Q: The target is a bacterial HTH cro/C1-type domain-containing protein: MDDQLILKNRLKAARAEKNLSQGALAELVGVSRQTISSIETGQFNPTAKLALVLCIALDKKFEDLFYFEDEET

The starting antibody Fv, numbered sequentially along each chain, is: VH: EVQLVESGGGLVQPGRSLRLSCAASGFTFDDHTMNWVRQAPGKGLEWVSGINADGDRTSYADSVQGRFTISRDNGKNSLYLQMNSLRAEDTALYFCAKVRKEEGSLRALDVWGQGTMVTVSS VL: QSELTQPRSVSGSPGQSVTISCTGSSSNSLIRKLVHWYQQHPGKAPKLLISGLNDRLSGVPDRFSGSKSGNTASLTISGLQAEDEADYYCQSYDVSKSAFVFGTGTDVTVL

The two are predicted to dock like this:
């Protein structure tokens, strides 16, 4: 069987609440702008460390920022 | 070896101006966010100003907003602080500091210069 | 401008453990924030010891450890040595203000 779990996120909305561009958020957490873009589009799943630091930077609980596709949205 | 070397400090009268410089070596300067941090004699550390790698986003402590201007010249691997309308309370050792560039690091200052002393006195 | 509260001084004898607290305020809470720790010997620049809660930088002895509970971060120095006599600062970052926030500093004396 294929892998069923798809990690989704609310990263774009959360950074917009903080008035942060992709580049500004990338600089804040020590990655490239392309890395932020790839996470937002679902092309790349962050490491656990990066995901938690993104939550800290954006003042979000993990479950408010990251979720699986099968969850009610 | 990663180094930051500050210069331009000195003794000045209140209301005058000074320009501090920080020469960077041993790392890719144009990829790093830079900051100025000061320490008054016998006192603690106080953040002054920061500037992103491209130089297009700056931030300032409330105590210096409107009087100090941070800038950088990536071609010369140099960071600057233009300090106008200096006051006695600006008397401090001024450090240049580099933000740690590591995935998941959130604004730690991993490299510091030795500092340059600014004394504002009548 | 100094918004994180540290004790002014802490002392211990060689081999003892000392703990330095760093407490947030209503305007600079440490809840859900990373805290960094710096050591500063007299006449020297600060040195980053621990990034985040407990990520020791290269060359930092494992007798230095960090922890955090709610609004208070702590640096513990176990097995205190004479060379640990220095000032210690905590630091957080305020994303909304794009501002670094330092603690008031703690003078550690080795008796």
């Amino acid at each position: 069987m294929d892998d069923q779990l798809i990690l989704k996120n609310r990263l774009k909305a959360a950074r917009a609440e903080k008035n942060l561009s992709q580049g500004a958020l990338a600089e804040l957490v020590g990655v490239s702008r392309q890395t932020i873009s790839s996470i937002e589009t679902g092309q790349f799943n962050p490491t656990a460390k990066l995901a938690l630091v993104l939550c800290i930077a954006l003042d979000k609980k993990f479950e408010d920022l990251f979720y699986f596709e099968d969850e009610e949205t | 070896e990663v180094q930051l070397v500050e210069s331009g400090g000195g003794l000045v009268q209140p209301g005058r101006s000074l320009r501090l410089s920080c020469a960077a070596s041993g790392f890719t300067f144009d990829d790093h966010t830079m900051n100025w941090v000061r320490q008054a004699p016998g006192k603690g550390l106080e953040w002054v100003s920061g500037i992103n790698a491209d130089g297009d986003r700056t931030s300032y402590a409330d105590s210096v907003q409107g009087r100090f201007t941070i800038s950088r010249d990536n071609g010369k691997n140099s960071l600057y602080l233009q300090m106008n309308s200096l006051r006695a309370e600006d008397t401090a050792l001024y450090f240049c500091a580099k933000v740690r560039k590591e995935e998941g690091s959130l604004r730690a200052l991993d490299v510091w210069g030795q500092g340059t002393m600014v004394t504002v006195s009548s | 401008q100094s918004e994180l509260t540290q004790p002014r001084s802490v002392s211990g004898s060689p081999g003892q453990s000392v703990t330095i607290s760093c407490t947030g305020s209503s305007s600079n809470s440490l809840i859900r924030k990373l805290v960094h720790w710096y050591q500063q010997h007299p006449g020297k620049a600060p040195k980053l010891l621990i990034s985040g809660l407990n990520d020791r930088l290269s060359g930092v002895p494992d007798r230095f450890s960090g922890s955090k509970s709610g609004n208070t971060a702590s640096l513990t120095i176990s097995g205190l040595q004479a060379e640990d006599e220095a000032d210690y600062y905590c630091q957080s970052y305020d994303v909304s203000k794009s501002a670094f926030v330092f603690g008031t500093g703690t003078d550690v004396t080795v008796l």

A: All structures here, and all verdicts on whether binding rises, falls or holds, are computed rather than measured.

Q: VH R107, in CDR-H3, rests against target L28. Which way is R107K predicted to shift affinity?

A: Neither way; affinity is likely about unchanged, so the starting design remains the running best. Lysine keeps the L28 contact and forms a salt bridge with target E27, which also gains a hydrogen bond from VH T33. Exposed polar contacts may barely repay the cost of shedding water.

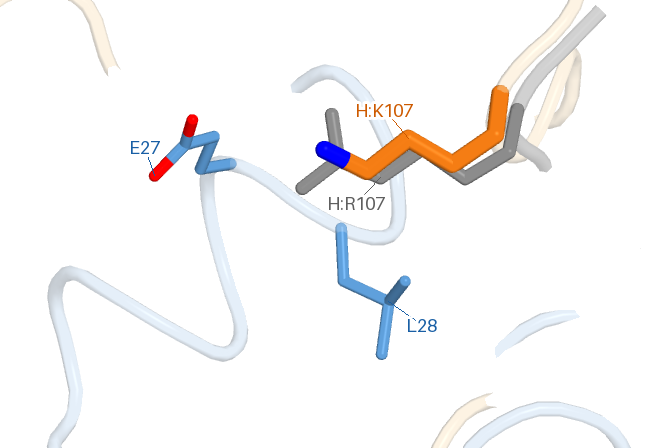
VH R107K is shown with the old side chain gray, the new one orange, and target E27 and L28 blue. Only one of the repeated predictions is pictured each time, with dashes for its possible hydrogen bonds; the text follows the consensus of the predictions, so the two can differ.

Q: VH L106 lies against target L28, V53 and A57. Should the L106G candidate bind worse than the running best?

A: Yes, it is predicted to bind far worse. No reliable pose emerges, but removing the side chain presumably leaves this hydrophobic, helical patch uncovered.

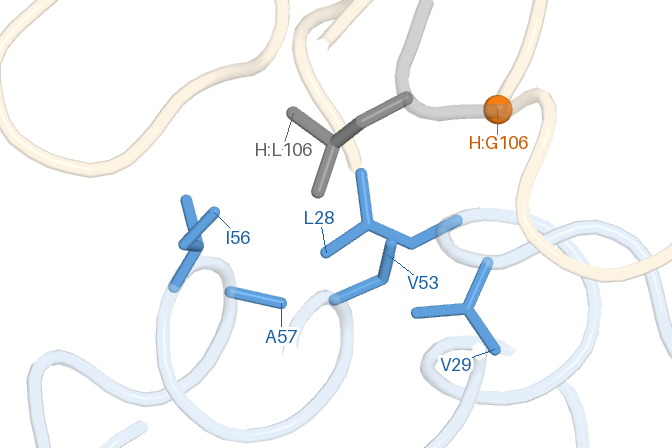
VH L106G is shown with target L28, V29, V53, I56 and A57.

Q: VL K33, in CDR-L1, only grazes target I56. Does K33Y help or hurt?

A: Neither, by prediction. Tyrosine settles against I56. VH E103 gains a backbone hydrogen bond to target K49, while VH L106 trades target A57 for V29. These shifts apparently bring little net benefit.

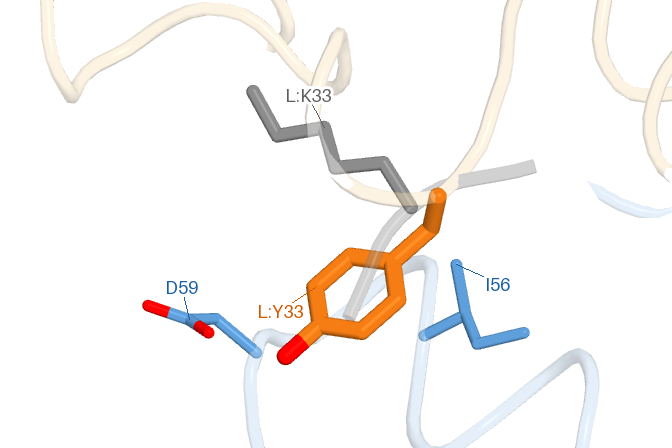
VL K33Y is shown with target I56 and D59.

Q: Say whether VH L106M, replacing the leucine on target L28, V53 and A57, hurts or helps.

A: It helps predicted binding and becomes the running best. Methionine keeps those contacts and adds target V29. VH T33 hydrogen-bonds to target E27, and VH E103 gains a backbone-to-backbone hydrogen bond with target G30. The longer, flexible side chain probably fits the patch more closely.

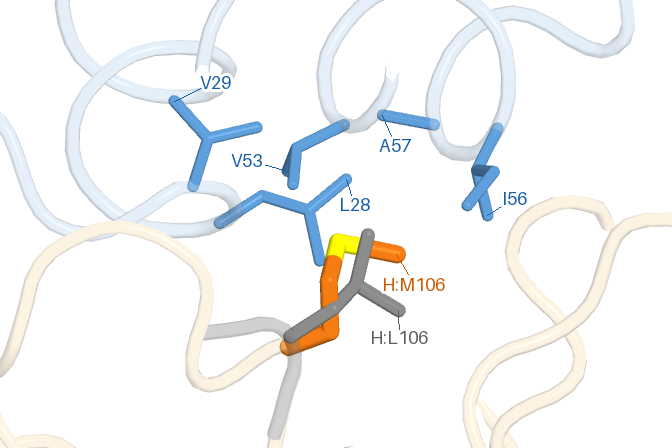
VH L106M is shown with target L28, V29, V53, I56 and A57.

Q: Besides that bond to G30, VH E103 touches target V31 and L50. Does E103K retain less affinity than the running best?

A: Yes, it is expected to retain far less. Its placement is uncertain, though reversing the charge near target K49 could be unfavorable.

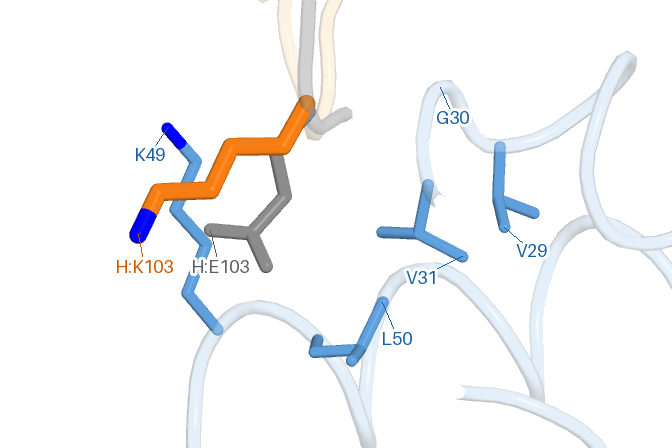
VH E103K is laid onto the earlier design's pose, with target V29, G30, V31, K49 and L50.

Q: VL R32 forms a salt bridge with target D59. Explain what R32K does to binding.

A: It leaves modelled binding about unchanged. Lysine loses the bridge and merely brushes target I56, while target E27 exchanges its hydrogen bond with VH T33 for a salt bridge with VH R57. The D59 bridge seems dispensable.

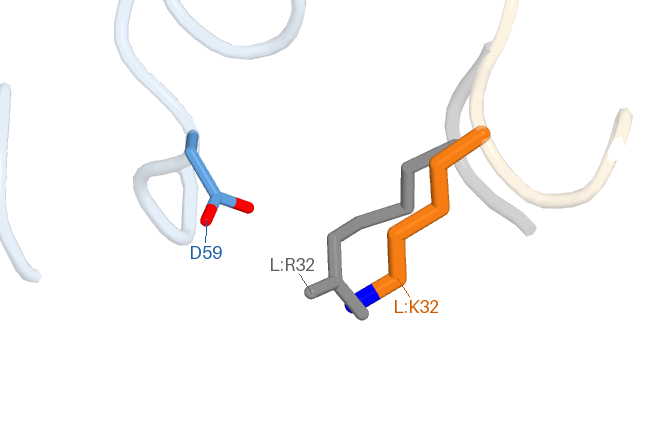
VL R32K is shown with target D59.

Q: VH E103H replaces the glutamate that meets target G30, V31 and L50. In which direction should affinity move?

A: Downward; predicted affinity drops. Histidine cannot be placed with confidence, but its ring may be a poor substitute for a flexible, acidic side chain.

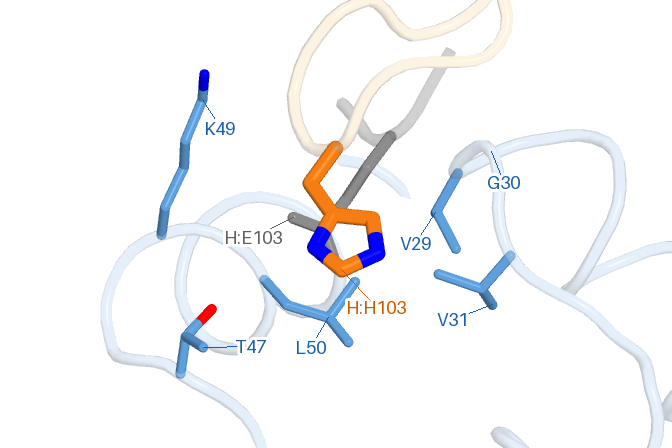
VH E103H is shown with target residues including G30, V31, T47 and L50.

Q: VH T33, in CDR-H1, hydrogen-bonds to target E27. Should T33K bind worse than the running best?

A: Yes, far worse in the prediction, and without a dependable pose. Although lysine complements E27 in charge, it may be too long for this space.

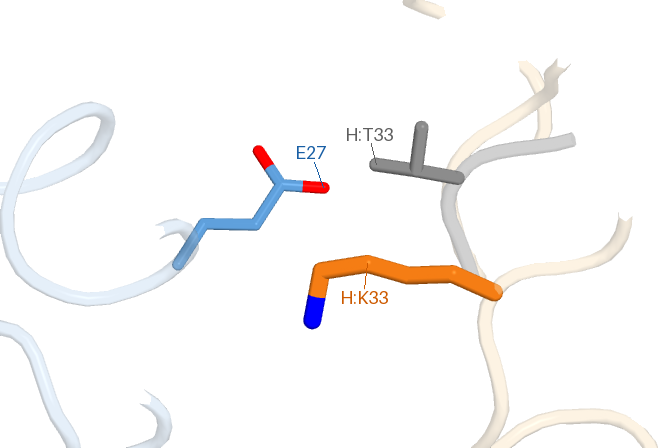
VH T33K is shown with target E27.

Q: VH M106 covers target L28, V29, V53 and A57. Does M106V help or hurt?

A: It hurts computed binding. Valine reaches only L28, and the backbone bond between VH E103 and target G30 disappears. Together with the glycine and leucine results, this suggests that hydrophobic reach matters here.

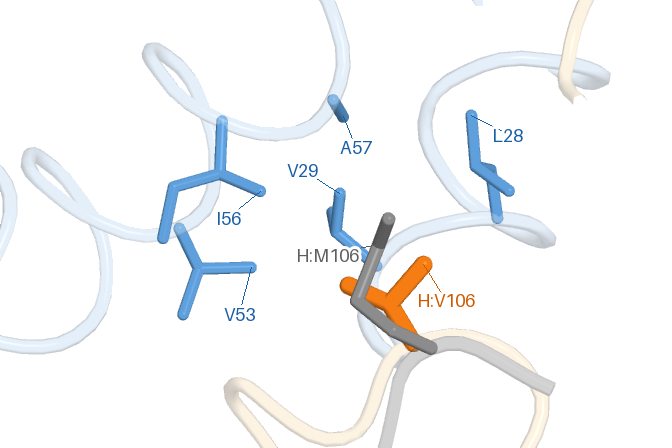
VH M106V is shown with target L28, V29, V53, I56 and A57.

Q: VH R100, in CDR-H3, has no consistent contact with the target. Say whether R100L hurts or helps.

A: It is predicted to help, and joins L106M in the running best. Leucine makes no stable target contact either. Target E27 switches from VH T33 to a salt bridge with VH R57, and VH M106 loses target V53. These contacts do not explain the gain; an effect on loop shape or charge is possible.

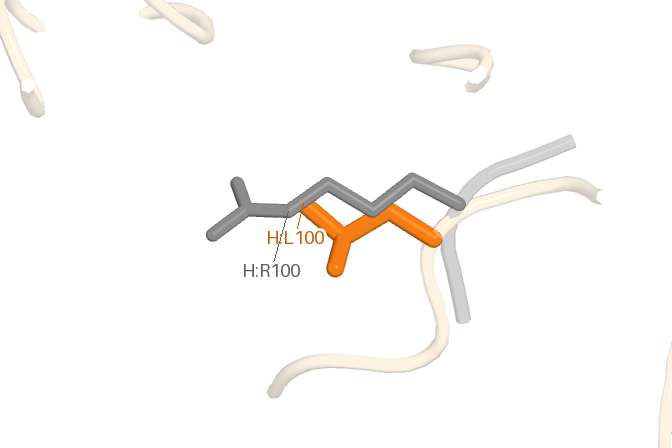
VH R100L is shown with no target residue near enough to draw.

Q: Neighboring VH K101 also lacks a lasting target contact. Does K101L retain less affinity than the running best?

A: No, it should retain about the same, by prediction, and is not carried forward. Leucine meets target G30, and VH M106 regains target V53, but this extra packing seems to add little.

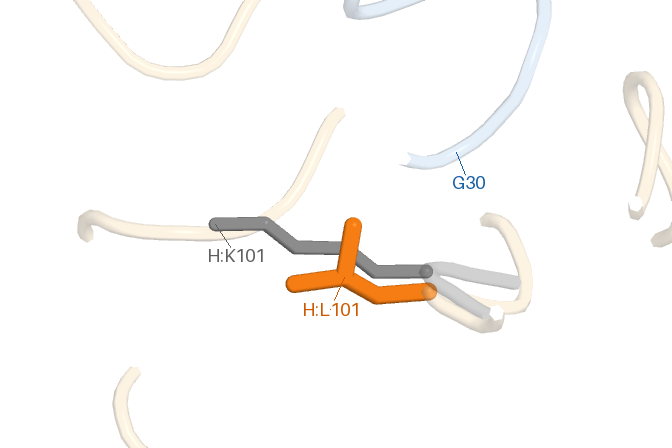
VH K101L is shown with target G30.

Q: VH G104 shares a backbone-to-backbone hydrogen bond with target V29. What does G104N do to binding?

A: It greatly impairs predicted binding. The V29 bond survives, and asparagine touches target K49 and V53. However, VH E103 loses its hydrogen bonds to target G30 and T47 and its contact with L50. Adding a side chain probably crowds the loop and displaces its neighbor.

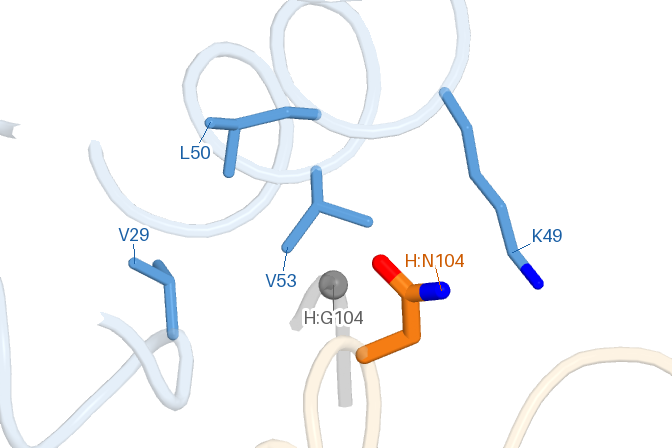
VH G104N is shown with target V29, K49, L50 and V53.

Q: VH R107 still leans on target L28. Predict how R107M shifts affinity.

A: Upward; affinity is expected to rise, and this replacement enters the running best. Methionine stays on L28, VH T33 recovers its hydrogen bond to target E27, and VH M106 regains target V53. Since lysine makes little difference here, an uncharged, hydrophobic partner may suit L28 better than either basic residue.

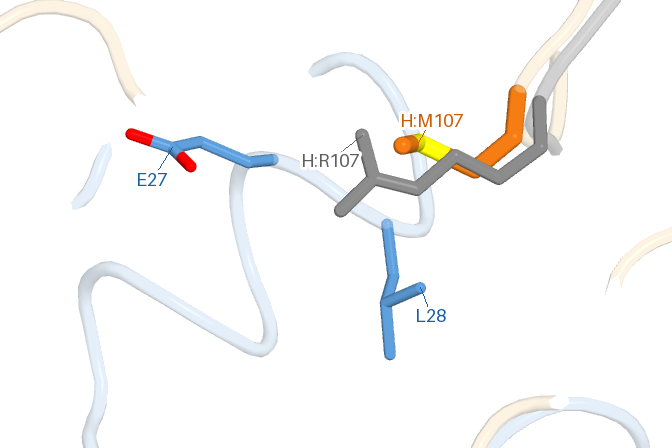
VH R107M is shown with target E27 and L28.

Q: VL R32 now hydrogen-bonds to the backbone of target K60. Should the R32E candidate bind worse than the running best?

A: No, it is predicted to bind about the same. Glutamate only skims target I56, and VH M106 loses a contact with that residue. Tolerance of a reversed charge suggests that VL position 32 contributes little.

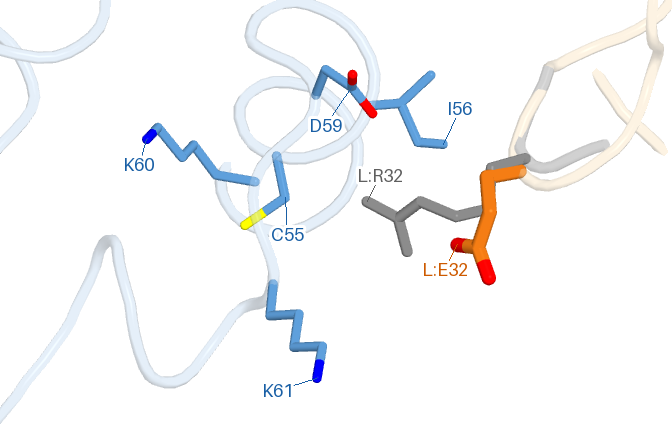
VL R32E is shown with target C55, I56, D59, K60 and K61.

Q: VH A53, in CDR-H2, scarcely reaches target E27. Does A53E help or hurt?

A: Neither, as modelled. The new glutamate makes no persistent target contact, so it may avoid the like charge of E27 by facing solvent.

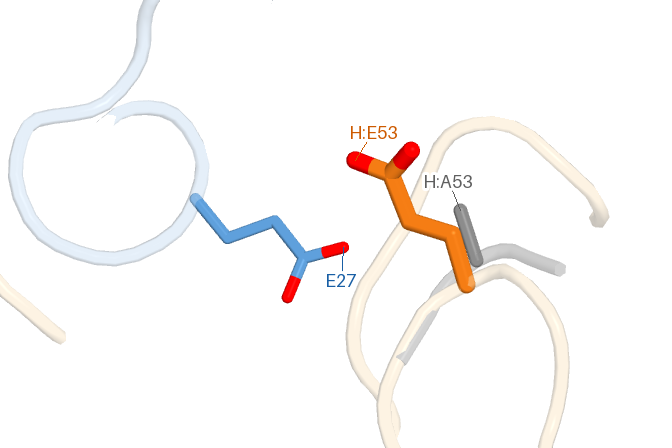
VH A53E is shown with target E27.

Q: Say whether VH T33N, replacing the threonine that hydrogen-bonds to target E27, hurts or helps.

A: Neither is predicted, so threonine stays. Asparagine preserves the bond, suggesting that a compact polar side chain fits where lysine does not.

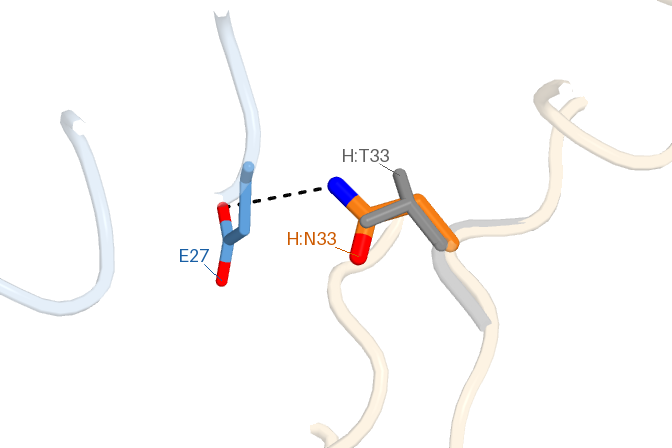
VH T33N is shown with target E27.

Q: VH N52, in CDR-H2, lightly touches target E27. Does N52K retain less affinity than the running best?

A: Yes, its computed affinity is lower. Lysine presses against E27 without forming a salt bridge. As at VH position 33, a long, charged side chain may be hard to accommodate.

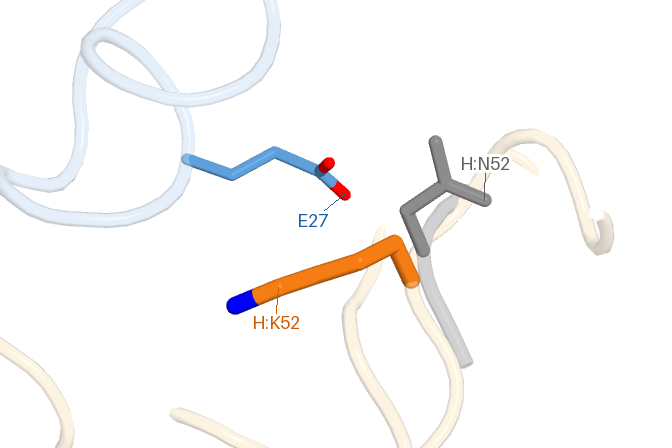
VH N52K is shown with target E27.

Q: VH E103 hydrogen-bonds to target T47 and the G30 backbone, and lies against V31 and L50. Explain what E103W does to binding.

A: It severely impairs modelled binding. Tryptophan keeps V31 and L50 and reaches target F44, but the hydrogen bonds vanish. With lysine and histidine also faring worse, this site appears to prefer glutamate's shape and charge.

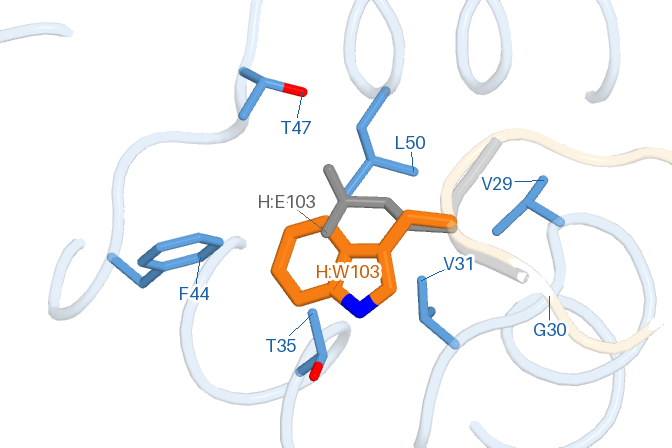
VH E103W is shown with target residues including G30, V31, F44, T47 and L50.

Q: Which design comes out best overall?

A: The one carrying VH R100L, L106M and R107M. It is predicted to bind far better than the start, with moderate confidence in its modelled interface: VH: EVQLVESGGGLVQPGRSLRLSCAASGFTFDDHTMNWVRQAPGKGLEWVSGINADGDRTSYADSVQGRFTISRDNGKNSLYLQMNSLRAEDTALYFCAKVLKEEGSMMALDVWGQGTMVTVSS VL: QSELTQPRSVSGSPGQSVTISCTGSSSNSLIRKLVHWYQQHPGKAPKLLISGLNDRLSGVPDRFSGSKSGNTASLTISGLQAEDEADYYCQSYDVSKSAFVFGTGTDVTVL

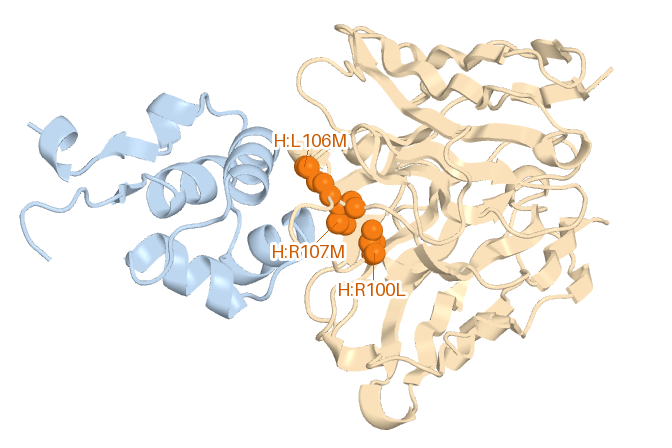
The whole final complex is shown with the target pale blue, the binder pale orange, and the side chains from VH R100L, L106M and R107M as orange spheres.

Q: What does this target want from a binder?

A: The predictions favor hydrophobic cover for its helical patch, supplied largely by CDR-H3. In the final design, VH M106 lies on target V53, I56 and A57, and VH M107 on L28. VL Y93 and V95 also meet L28, and VL L34 meets I56, though these VL positions are untested. Leucine is preferred to arginine at VH 100, apparently indirectly.

They also favor keeping VH E103 and G104, whose backbones bond to target G30 and V29, with the glutamate also engaging target V31, T47 and L50. Target E27 suits a small hydrogen-bonding partner, threonine or asparagine, at VH 33, alongside its salt bridge with VH R57.

The replacements to avoid, by prediction, are short side chains at VH 106, basic or aromatic ones at VH 103, asparagine and probably other added bulk at VH 104, and lysine at VH 33 or 52. VL 32 and 33 and VH 53 and 101 tolerate the replacements tried, without a clear predicted gain.